The surface that this binder covered was a stretch of beta strands bordered by loops, on a putative gamma-glutamylcyclotransferase from Eurotiomycetidae. Its strands offered aromatic and aliphatic side chains, with acidic residues among them. Every complex you will see was modeled, so the structures and binding outcomes are predictions rather than measurements.

The target sequence was: MPPQSWNEETLNPPSTPPRKEEPSPYQVMAPPDYLTNLEGATHELPPEYPVYYFFYGTLAVAANLKRIIDLQEEPRLRKAKIIGYALAKWGDYPALINGEPGQEVSGYAYLVQCEEEAQKLAYYETNAYRVADCWVFCTDGEEPSEALGKTFMYAGDAKALLEQRFDRKLWTLQMGGKLG

The starting design, a 94-residue minibinder, was: SGEEELKAALNAMRSEAAGFFARFADRVRASAEANLPGMSPLERRRLIDKIERFEGIFRNEFIEQLPADASAEVVRDGEEVLRKVADLLAFVRQ

A model of the two together, with the target as the first chain:
């Protein structure tokens, strides 16, 4: 397995300009069948903001979060936990994976205000992590005490990580764009 | 014995987790009952989406992770959360 470091590789995804594709003739001919839209559509709604993100690693430090999402003021971080998860180690960094029912991970929640902030977080975390829905339980005594939120989960094979085996899933994810 | 005390503690932890989810489902139901007549179609669709994501999280993190020897009470607690979610979805979708 090639050695990896969170900060030793320049894992900057290329800045891709928004593609504005002309509609194909196929797309211009709107489907006449409304049942196709009812039966085949699992519509994913556009992202909704604001939304809580749960952090358990370097983003749980206010100065880091401020710098990474370019905030003007110190962010409000709320003490929180998530339930049903565990922390493993990937190199020198914590990696969130599924845990036992009721197993807790402590951390902090930040109310992400817009898609721009979310994109900066995803860029910082790289493709070693994926964004996943989670229930965030705030433990600071303030409202809301819980909310549907998001967190960064390890994107590789959790079983391989725990057994310290080669993680073909993560390697493929990180190398797939380079190999085509 | 110590082994039975550990099992009881794990089952208590699991029931407490199910309780968090059940209470959240109850709060969403109360909010929906108060606010649904005034919701726009987009707001209603977003609410349905959030409830469906709640169900998915609970299934993935609780139901599918239960050990075979989980107590009958824990299993019933998990089923109760799923019933609350199904009732809530039926209410919001009408």
């Amino acid at each position: 397995m090639p050695p990896q470091s969170w900060n030793e590789e320049t894992l900057n995804p290329p800045s891709t300009p928004p593609r504005k594709e002309e509609p194909s003739p196929y797309q211009v001919m709107a489907p006449p069948d409304y049942l196709t839209n009812l039966e085949g559509a699992t519509h994913e709604l556009p992202p909704e903001y604001p939304v809580y993100y749960f952090f358990y690693g370097t983003l749980a430090v206010a100065a880091n979060l401020k710098r990474i999402i370019d905030l003007q003021e110190e962010p409000r971080l709320r003490k929180a936990k998530i339930i049903g998860y565990a922390l493993a180690k990937w190199g020198d960094y914590p990696a969130l994976i599924n845990g036992e029912p009721g197993q807790e991970v402590s951390g902090y929640a930040y109310l992400v205000q817009c898609e721009e902030e979310a994109q900066k977080l995803a860029y910082y975390e790289t493709n070693a992590y994926r964004v996943a829905d989670c229930w965030v339980f705030c433990t600071d005594g303030e409202e809301p005490s819980e909310a549907l939120g998001k967190t960064f989960m390890y994107a590789g094979d959790a079983k391989a990580l725990l057994e310290q085996r080669f993680d073909r899933k993560l390697w493929t994810l990180q190398m797939g764009g380079k190999l085509g | 014995s110590g082994e039975e005390e550990l099992k009881a503690a794990l089952n208590a932890m699991r029931s407490e987790a199910a309780g968090f989810f059940a209470r959240f489902a109850d709060r969403v139901r109360a909010s929906a009952e108060a606010n649904l007549p005034g919701m726009s179609p987009l707001e209603r669709r977003r609410l349905i989406d959030k409830i469906e994501r709640f169900e998915g999280i609970f299934r993935n993190e609780f139901i599918e992770q239960l050990p075979a020897d989980a107590s009958a009470e824990v299993v019933r607690d998990g089923e109760e959360v799923l019933r609350k979610v199904a009732d809530l979805l039926a209410f919001v979708r009408q």

Two binder helices lay across this surface, meeting the target's Ile83, Tyr85, Trp135 and Phe137 on the strands, and its Leu45, Glu48 and Pro101 in the loops. Each trial made one swap in the best design so far, which I'll call the template.

## Trial 1: F54H

We begin with F54H, in helix 2, where the binder's Phe54 rested against target Trp135. The variant was predicted to associate far less readily than the template. It could not be placed reliably on the target; perhaps the smaller, more polar histidine was a poor partner for the broad tryptophan ring.

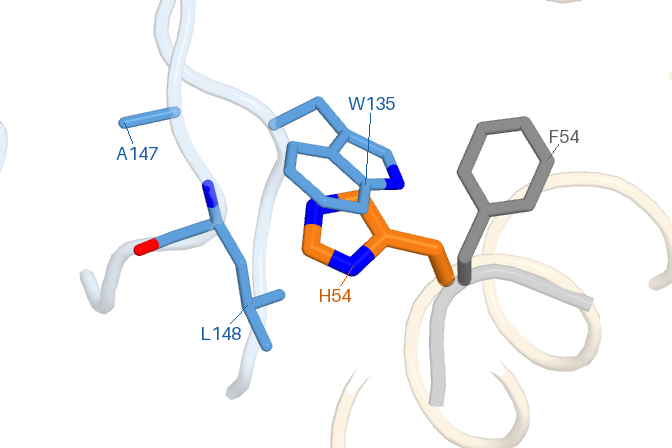
F54H laid onto the template's pose, with the old side chain gray, the new one orange, and target Trp135, Ala147 and Leu148 blue. Each close-up shows one of several predicted models, with close polar atoms joined by dashes; the text counts only contacts that most of the models share.

## Trial 2: D49E

D49E lengthened the binder's Asp49, which touched target Leu45, by one carbon. The computed consequence for complex formation was a large loss. No trustworthy arrangement emerged, so the contacts cannot explain why so conservative a swap cost so much.

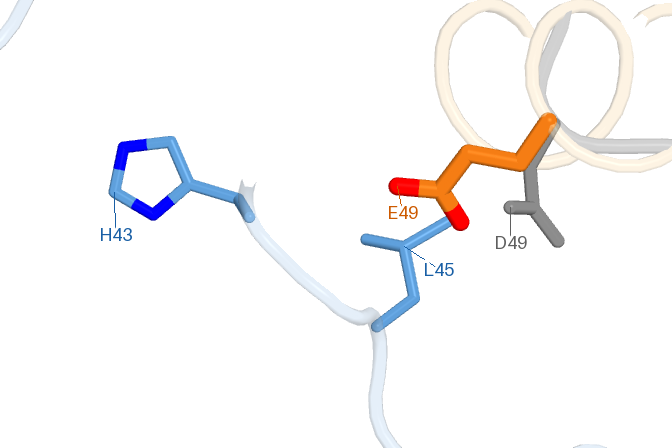
D49E laid onto the template's pose, beside target His43 and Leu45.

## Trial 3: I57F

Further along helix 2, I57F replaced an isoleucine lying across the target's Asp133, Cys134 and Trp135. This swap strongly disfavored predicted binding. The binder's position became uncertain, possibly because a rigid phenyl ring needed more room than the strand allowed.

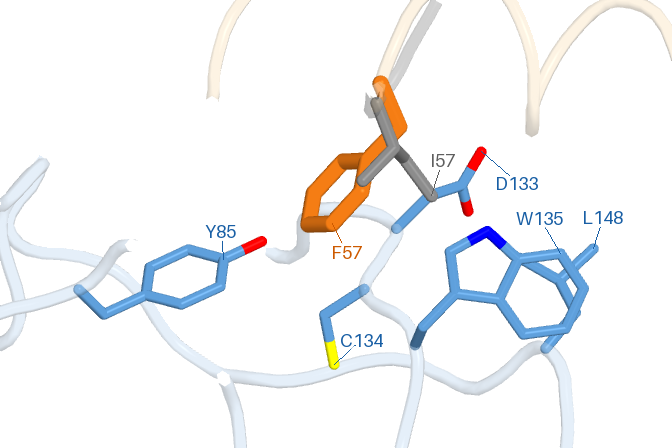
I57F laid onto the template's pose, near target Asp133, Cys134 and Trp135.

## Trial 4: R46K

R46K changed the binder's Arg46, in helix 2, which touched target Leu45, formed a salt bridge with Glu48 and hydrogen-bonded to the backbone of target Pro46. The variant was expected to associate less readily than the template. Lysine kept the positive charge, but without a dependable model of the complex, the cause stayed open.

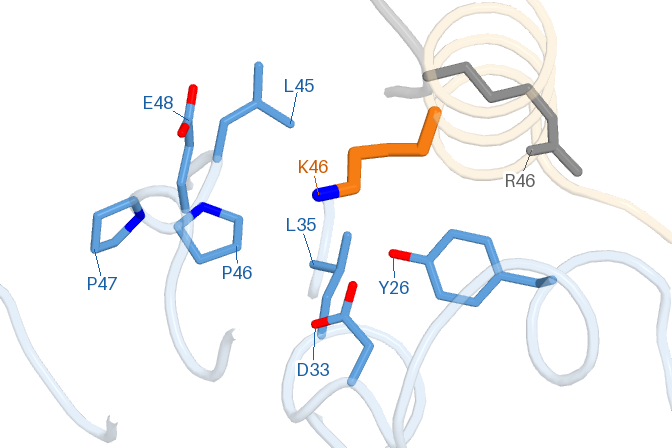
R46K, with target residues including Leu45, Pro46, Pro47 and Glu48.

## Trial 5: R14L

Now to helix 1, where R14L replaced an arginine leaning on target Pro101. The result was a large loss in modeled complex formation, with no reliable placement of the binder. Leucine may have lacked the reach or the polar tip that suited this loop.

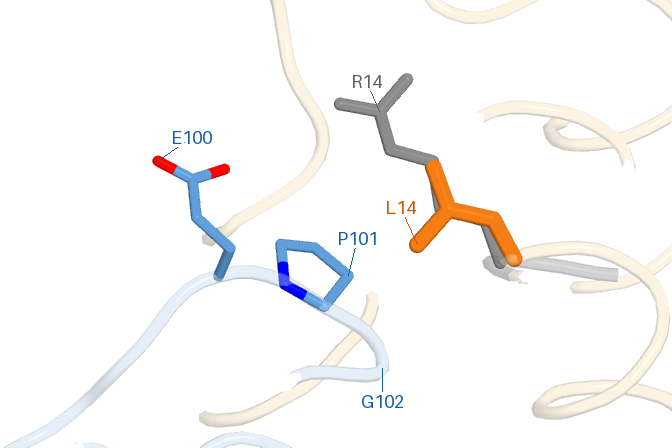
R14L laid onto the template's pose, beside target Glu100, Pro101 and Gly102.

## Trial 6: E61T

E61T put threonine in place of helix 2's Glu61, which lay against target Tyr85. This swap strongly favored predicted binding, and the variant became the template. Thr61 kept the tyrosine contact and also met target Gly84. A compact, uncharged side chain plausibly fitted closer to the backbone there, without the cost of stripping water from a carboxylate.

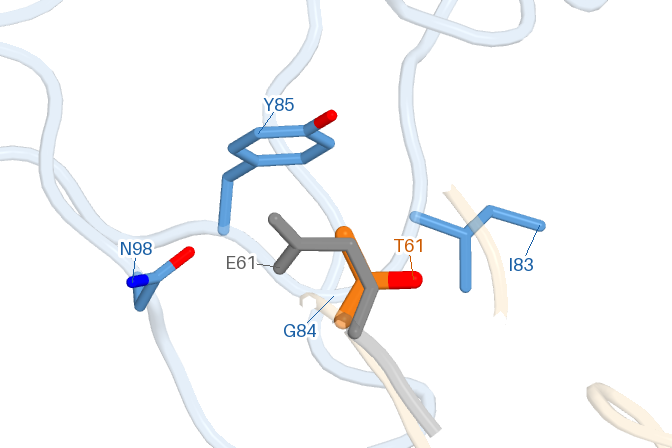
E61T, with target Ile83, Gly84, Tyr85 and Asn98.

## Trial 7: T61D

T61D exchanged that threonine, next to target Gly84 and Tyr85, for aspartate. In the prediction, this variant associated far less readily than the template. Asp61 hydrogen-bonded to Tyr85 but lost Gly84, and binder Gln65 came away from target Asn98. Both acids had now fared much worse than threonine, which suggests that shortness was not enough and that negative charge was unwelcome.

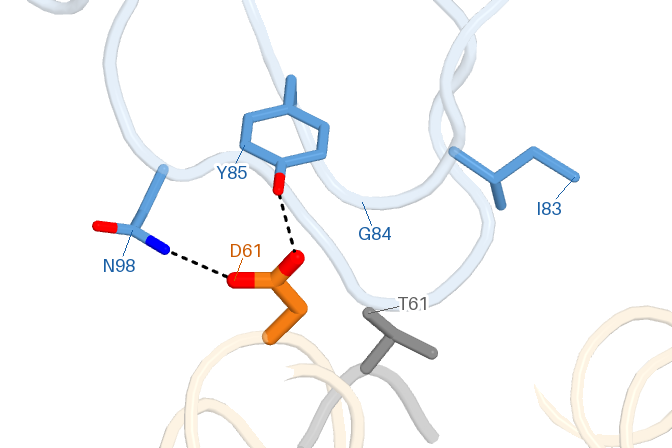
T61D, with target Ile83, Gly84, Tyr85 and Asn98.

## Trial 8: F21R

F21R replaced a helix 1 phenylalanine that only grazed target Trp135. For complex formation, the computed effect was a loss. Arg21 did hydrogen-bond to the backbone of target Ile83 and touch Phe137, but those contacts probably failed to pay for bringing a charge into a hydrophobic patch.

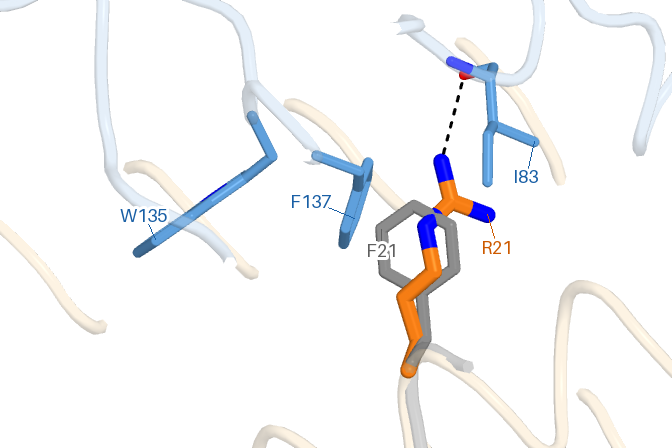
F21R, with target Ile83, Trp135 and Phe137.

## Trial 9: V28M

V28M altered a helix 1 valine that had no consistent contact with the target. Its influence on predicted binding was neutral, and valine stayed. Met28 just brushed target Trp135, while binder Arg45 lost touch with target Leu45; apparently the extra reach bought little.

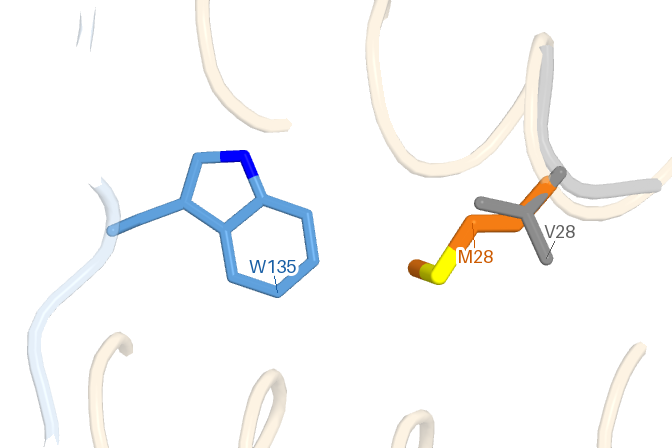
V28M near target Trp135, with the old binder laid onto the new pose.

## Trial 10: F62A

F62A removed the ring of helix 2's Phe62, which sat against target Pro101. The variant was predicted to associate less readily than the template. Ala62 scarcely reached the proline. Aromatic rings stack well on proline, so the missing surface was the likely cost.

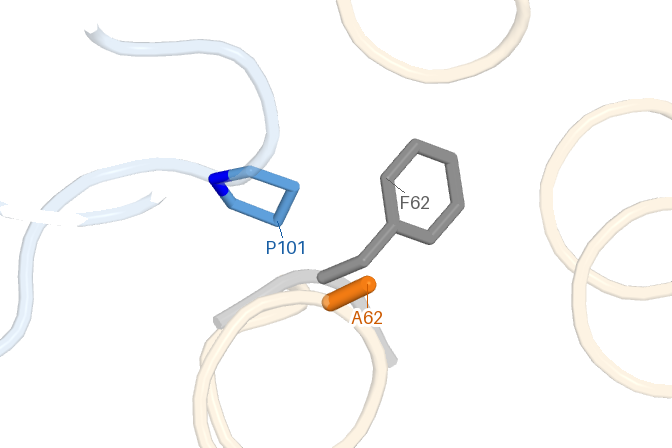
F62A, with target Pro101.

## Trial 11: F24S

F24S put serine in place of helix 1's Phe24, which contacted target Trp135 and Glu146. The modeled consequence was a gain in complex formation, and the swap joined E61T in the template. Ser24 hydrogen-bonded to both target residues while still resting against the tryptophan.

Nearby, binder Phe20 reached target Lys81, and binder Phe21 settled onto target Ile83 and Phe137, although binder Gln65 left target Asn98. My reading is that the small hydroxyl side chain satisfied polar partners and let its neighbors sit closer.

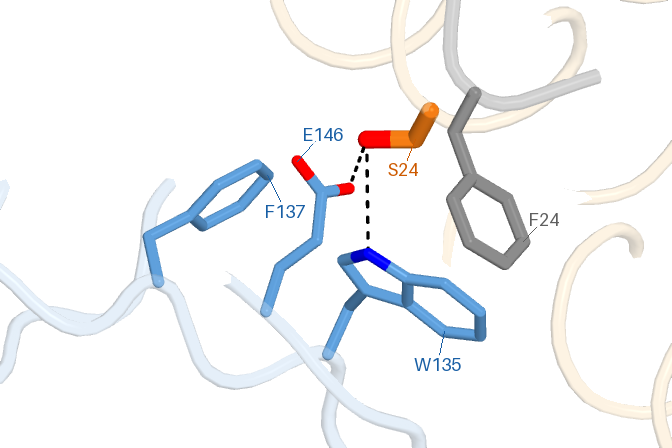
F24S, with target Trp135, Phe137 and Glu146.

## Trial 12: Q65I

At the end of helix 2, Q65I replaced a glutamine touching target Pro101. The swap had little influence on expected binding and was not kept. Ile65 met target Glu100 as well as Pro101, and binder Pro67 also reached that proline, but binder Asn60 lost its hydrogen bond to target Asn98. These changes may have canceled out.

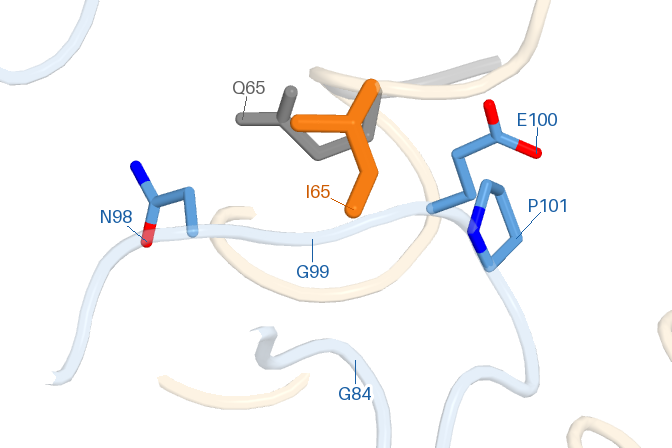
Q65I, with target residues including Asn98, Glu100 and Pro101.

## Trial 13: R46K

R46K came up again, now alongside E61T/F24S, with the arginine still engaging target Leu45, Pro46 and Glu48. The variant was computed to associate about as readily as the template, which stayed unchanged. Lys46 retained the salt bridge to Glu48 and let the other partners go. The same swap had hurt the starting design, so the improved interface may have depended less on this position.

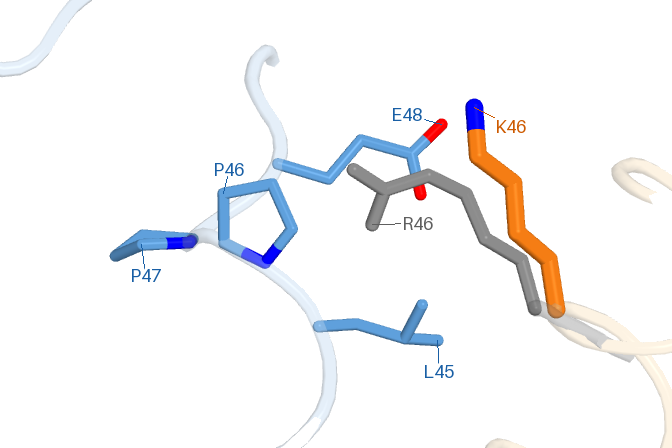
R46K, with target Leu45, Pro46, Pro47 and Glu48.

## Trial 14: R46I

R46I removed the charge that paired the same arginine with target Glu48. This made no real difference to predicted complex formation, and arginine stayed. Ile46 held no lasting contact with the target, which implies that even the salt bridge was dispensable in this template.

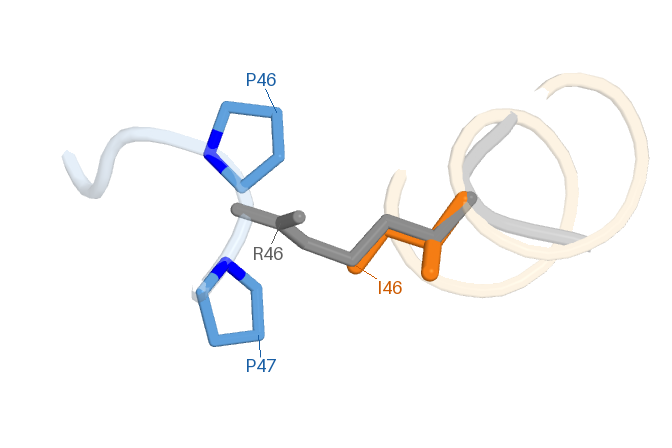
R46I near target Pro46 and Pro47, with the old binder laid onto the new pose.

## Trial 15: R27M

Back in helix 1, R27M replaced the arginine that formed a salt bridge with target Glu146. The swap was neutral for modeled binding and was not carried forward. Met27 only skimmed target Ser145 and Glu146. Salt bridges open to water often contribute little, and that may have been true here.

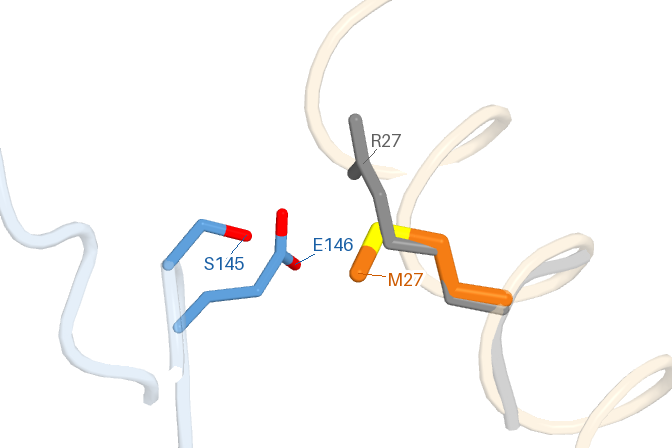
R27M, with target Ser145 and Glu146.

## Trial 16: R46Y

R46Y set an aromatic ring where the binder's arginine met target Leu45, Pro46 and Glu48. The variant was expected to associate less readily than the template. Tyr46 lay against the target's Tyr34, Leu38, Leu45, Pro46 and Pro47, and hydrogen-bonded to the Leu45 backbone. Meanwhile, target Trp135 gained contact with binder Phe21 and lost binder Val28. Since isoleucine had given up Glu48 harmlessly, the ring may instead have nudged the binder into a less favorable position.

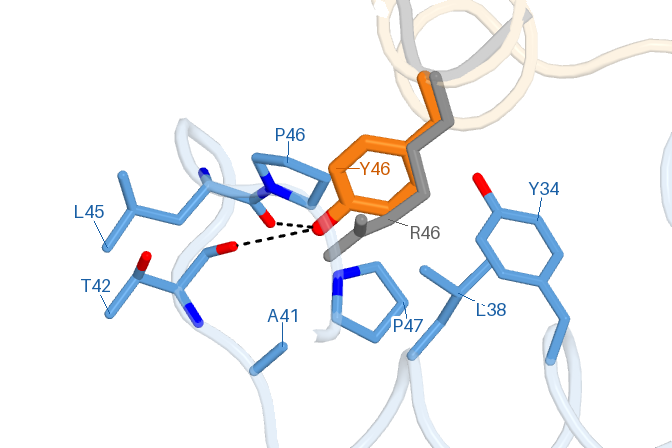
R46Y near target Tyr34, Leu38, Leu45, Pro46 and Pro47, with the old binder laid onto the new pose.

## Trial 17: F20I

F20I changed a helix 1 phenylalanine that covered target Lys81, Ile83 and Phe137. Computed complex formation was about the same, so phenylalanine remained. Ile20 kept Ile83 and Phe137, which seemed sufficient. Elsewhere, binder Ser24 lost its hydrogen bond to target Trp135, and binder Gln65 regained target Asn98.

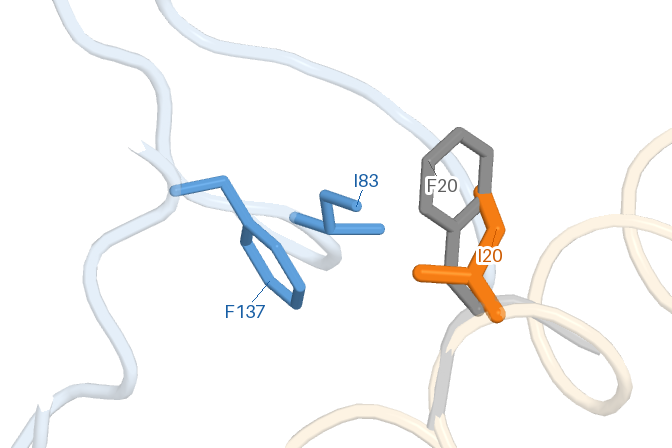
F20I near target Ile83 and Phe137, with the old binder laid onto the new pose.

## Trial 18: R46H

R46H substituted histidine for the arginine facing target Leu45, Pro46 and Glu48. The swap neither favored nor disfavored predicted binding appreciably, and the template stood. His46 touched and hydrogen-bonded to Glu48, consistent with a position that no longer needed arginine's full reach.

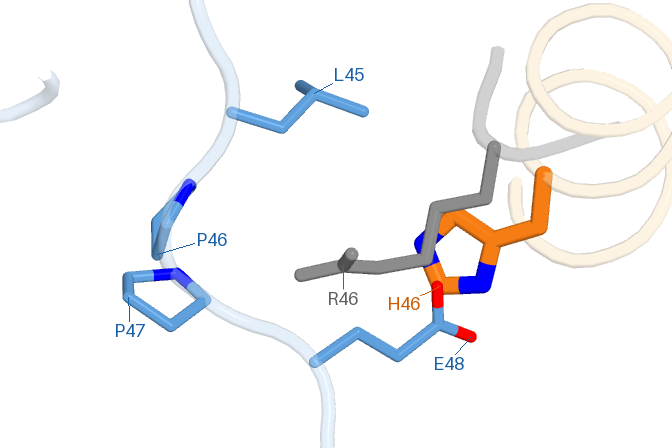
R46H, with target Leu45, Pro46, Pro47 and Glu48.

## What this target wants

The best design overall was E61T/F24S, which ranked far above the start in predicted binding and had a confidently modeled interface.

Its sequence was: SGEEELKAALNAMRSEAAGFFARSADRVRASAEANLPGMSPLERRRLIDKIERFEGIFRNTFIEQLPADASAEVVRDGEEVLRKVADLLAFVRQ

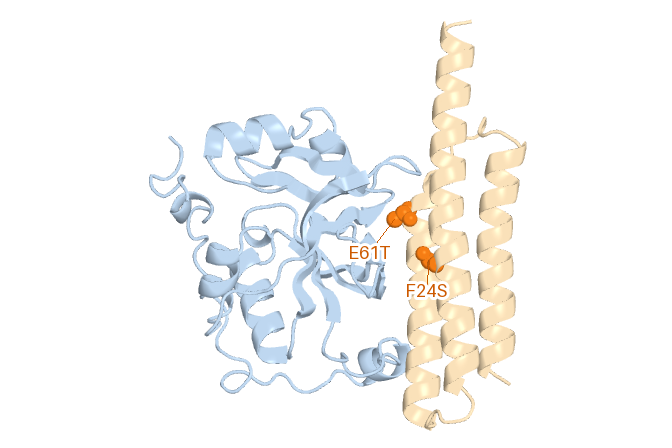
The whole final complex, with the target pale blue, the binder pale orange, and the E61T/F24S side chains as orange spheres.

So what should you take away? The predictions favored small, uncharged hydroxyl side chains at two binder positions: threonine at 61, against target Gly84 and Tyr85, and serine at 24, hydrogen-bonded to target Trp135 and Glu146.

Around these, they favored well-fitted hydrophobic contacts: binder Phe54 on target Trp135, binder Ile57 on target Asp133 and Cys134, and binder Phe62 on target Pro101. The binder's Phe20 and Phe21 covered target Ile83 and Phe137, with isoleucine an acceptable alternative at 20. Binder Arg14 and Asp49 also looked worth keeping, although, like Phe54 and Ile57, each faced only one substitute, in the starting design.

The salt bridges from binder positions 27 and 46 each appeared optional in the best design. What the predictions disfavored was an acid at 61, arginine at 21, histidine at 54, alanine at 62, and a bulky ring such as phenylalanine at 57 or tyrosine at 46. And remember that Asp61, Arg21 and Tyr46 all gave the binder a new hydrogen bond, yet all lowered predicted binding: a side chain's size and charge also had to suit its surroundings.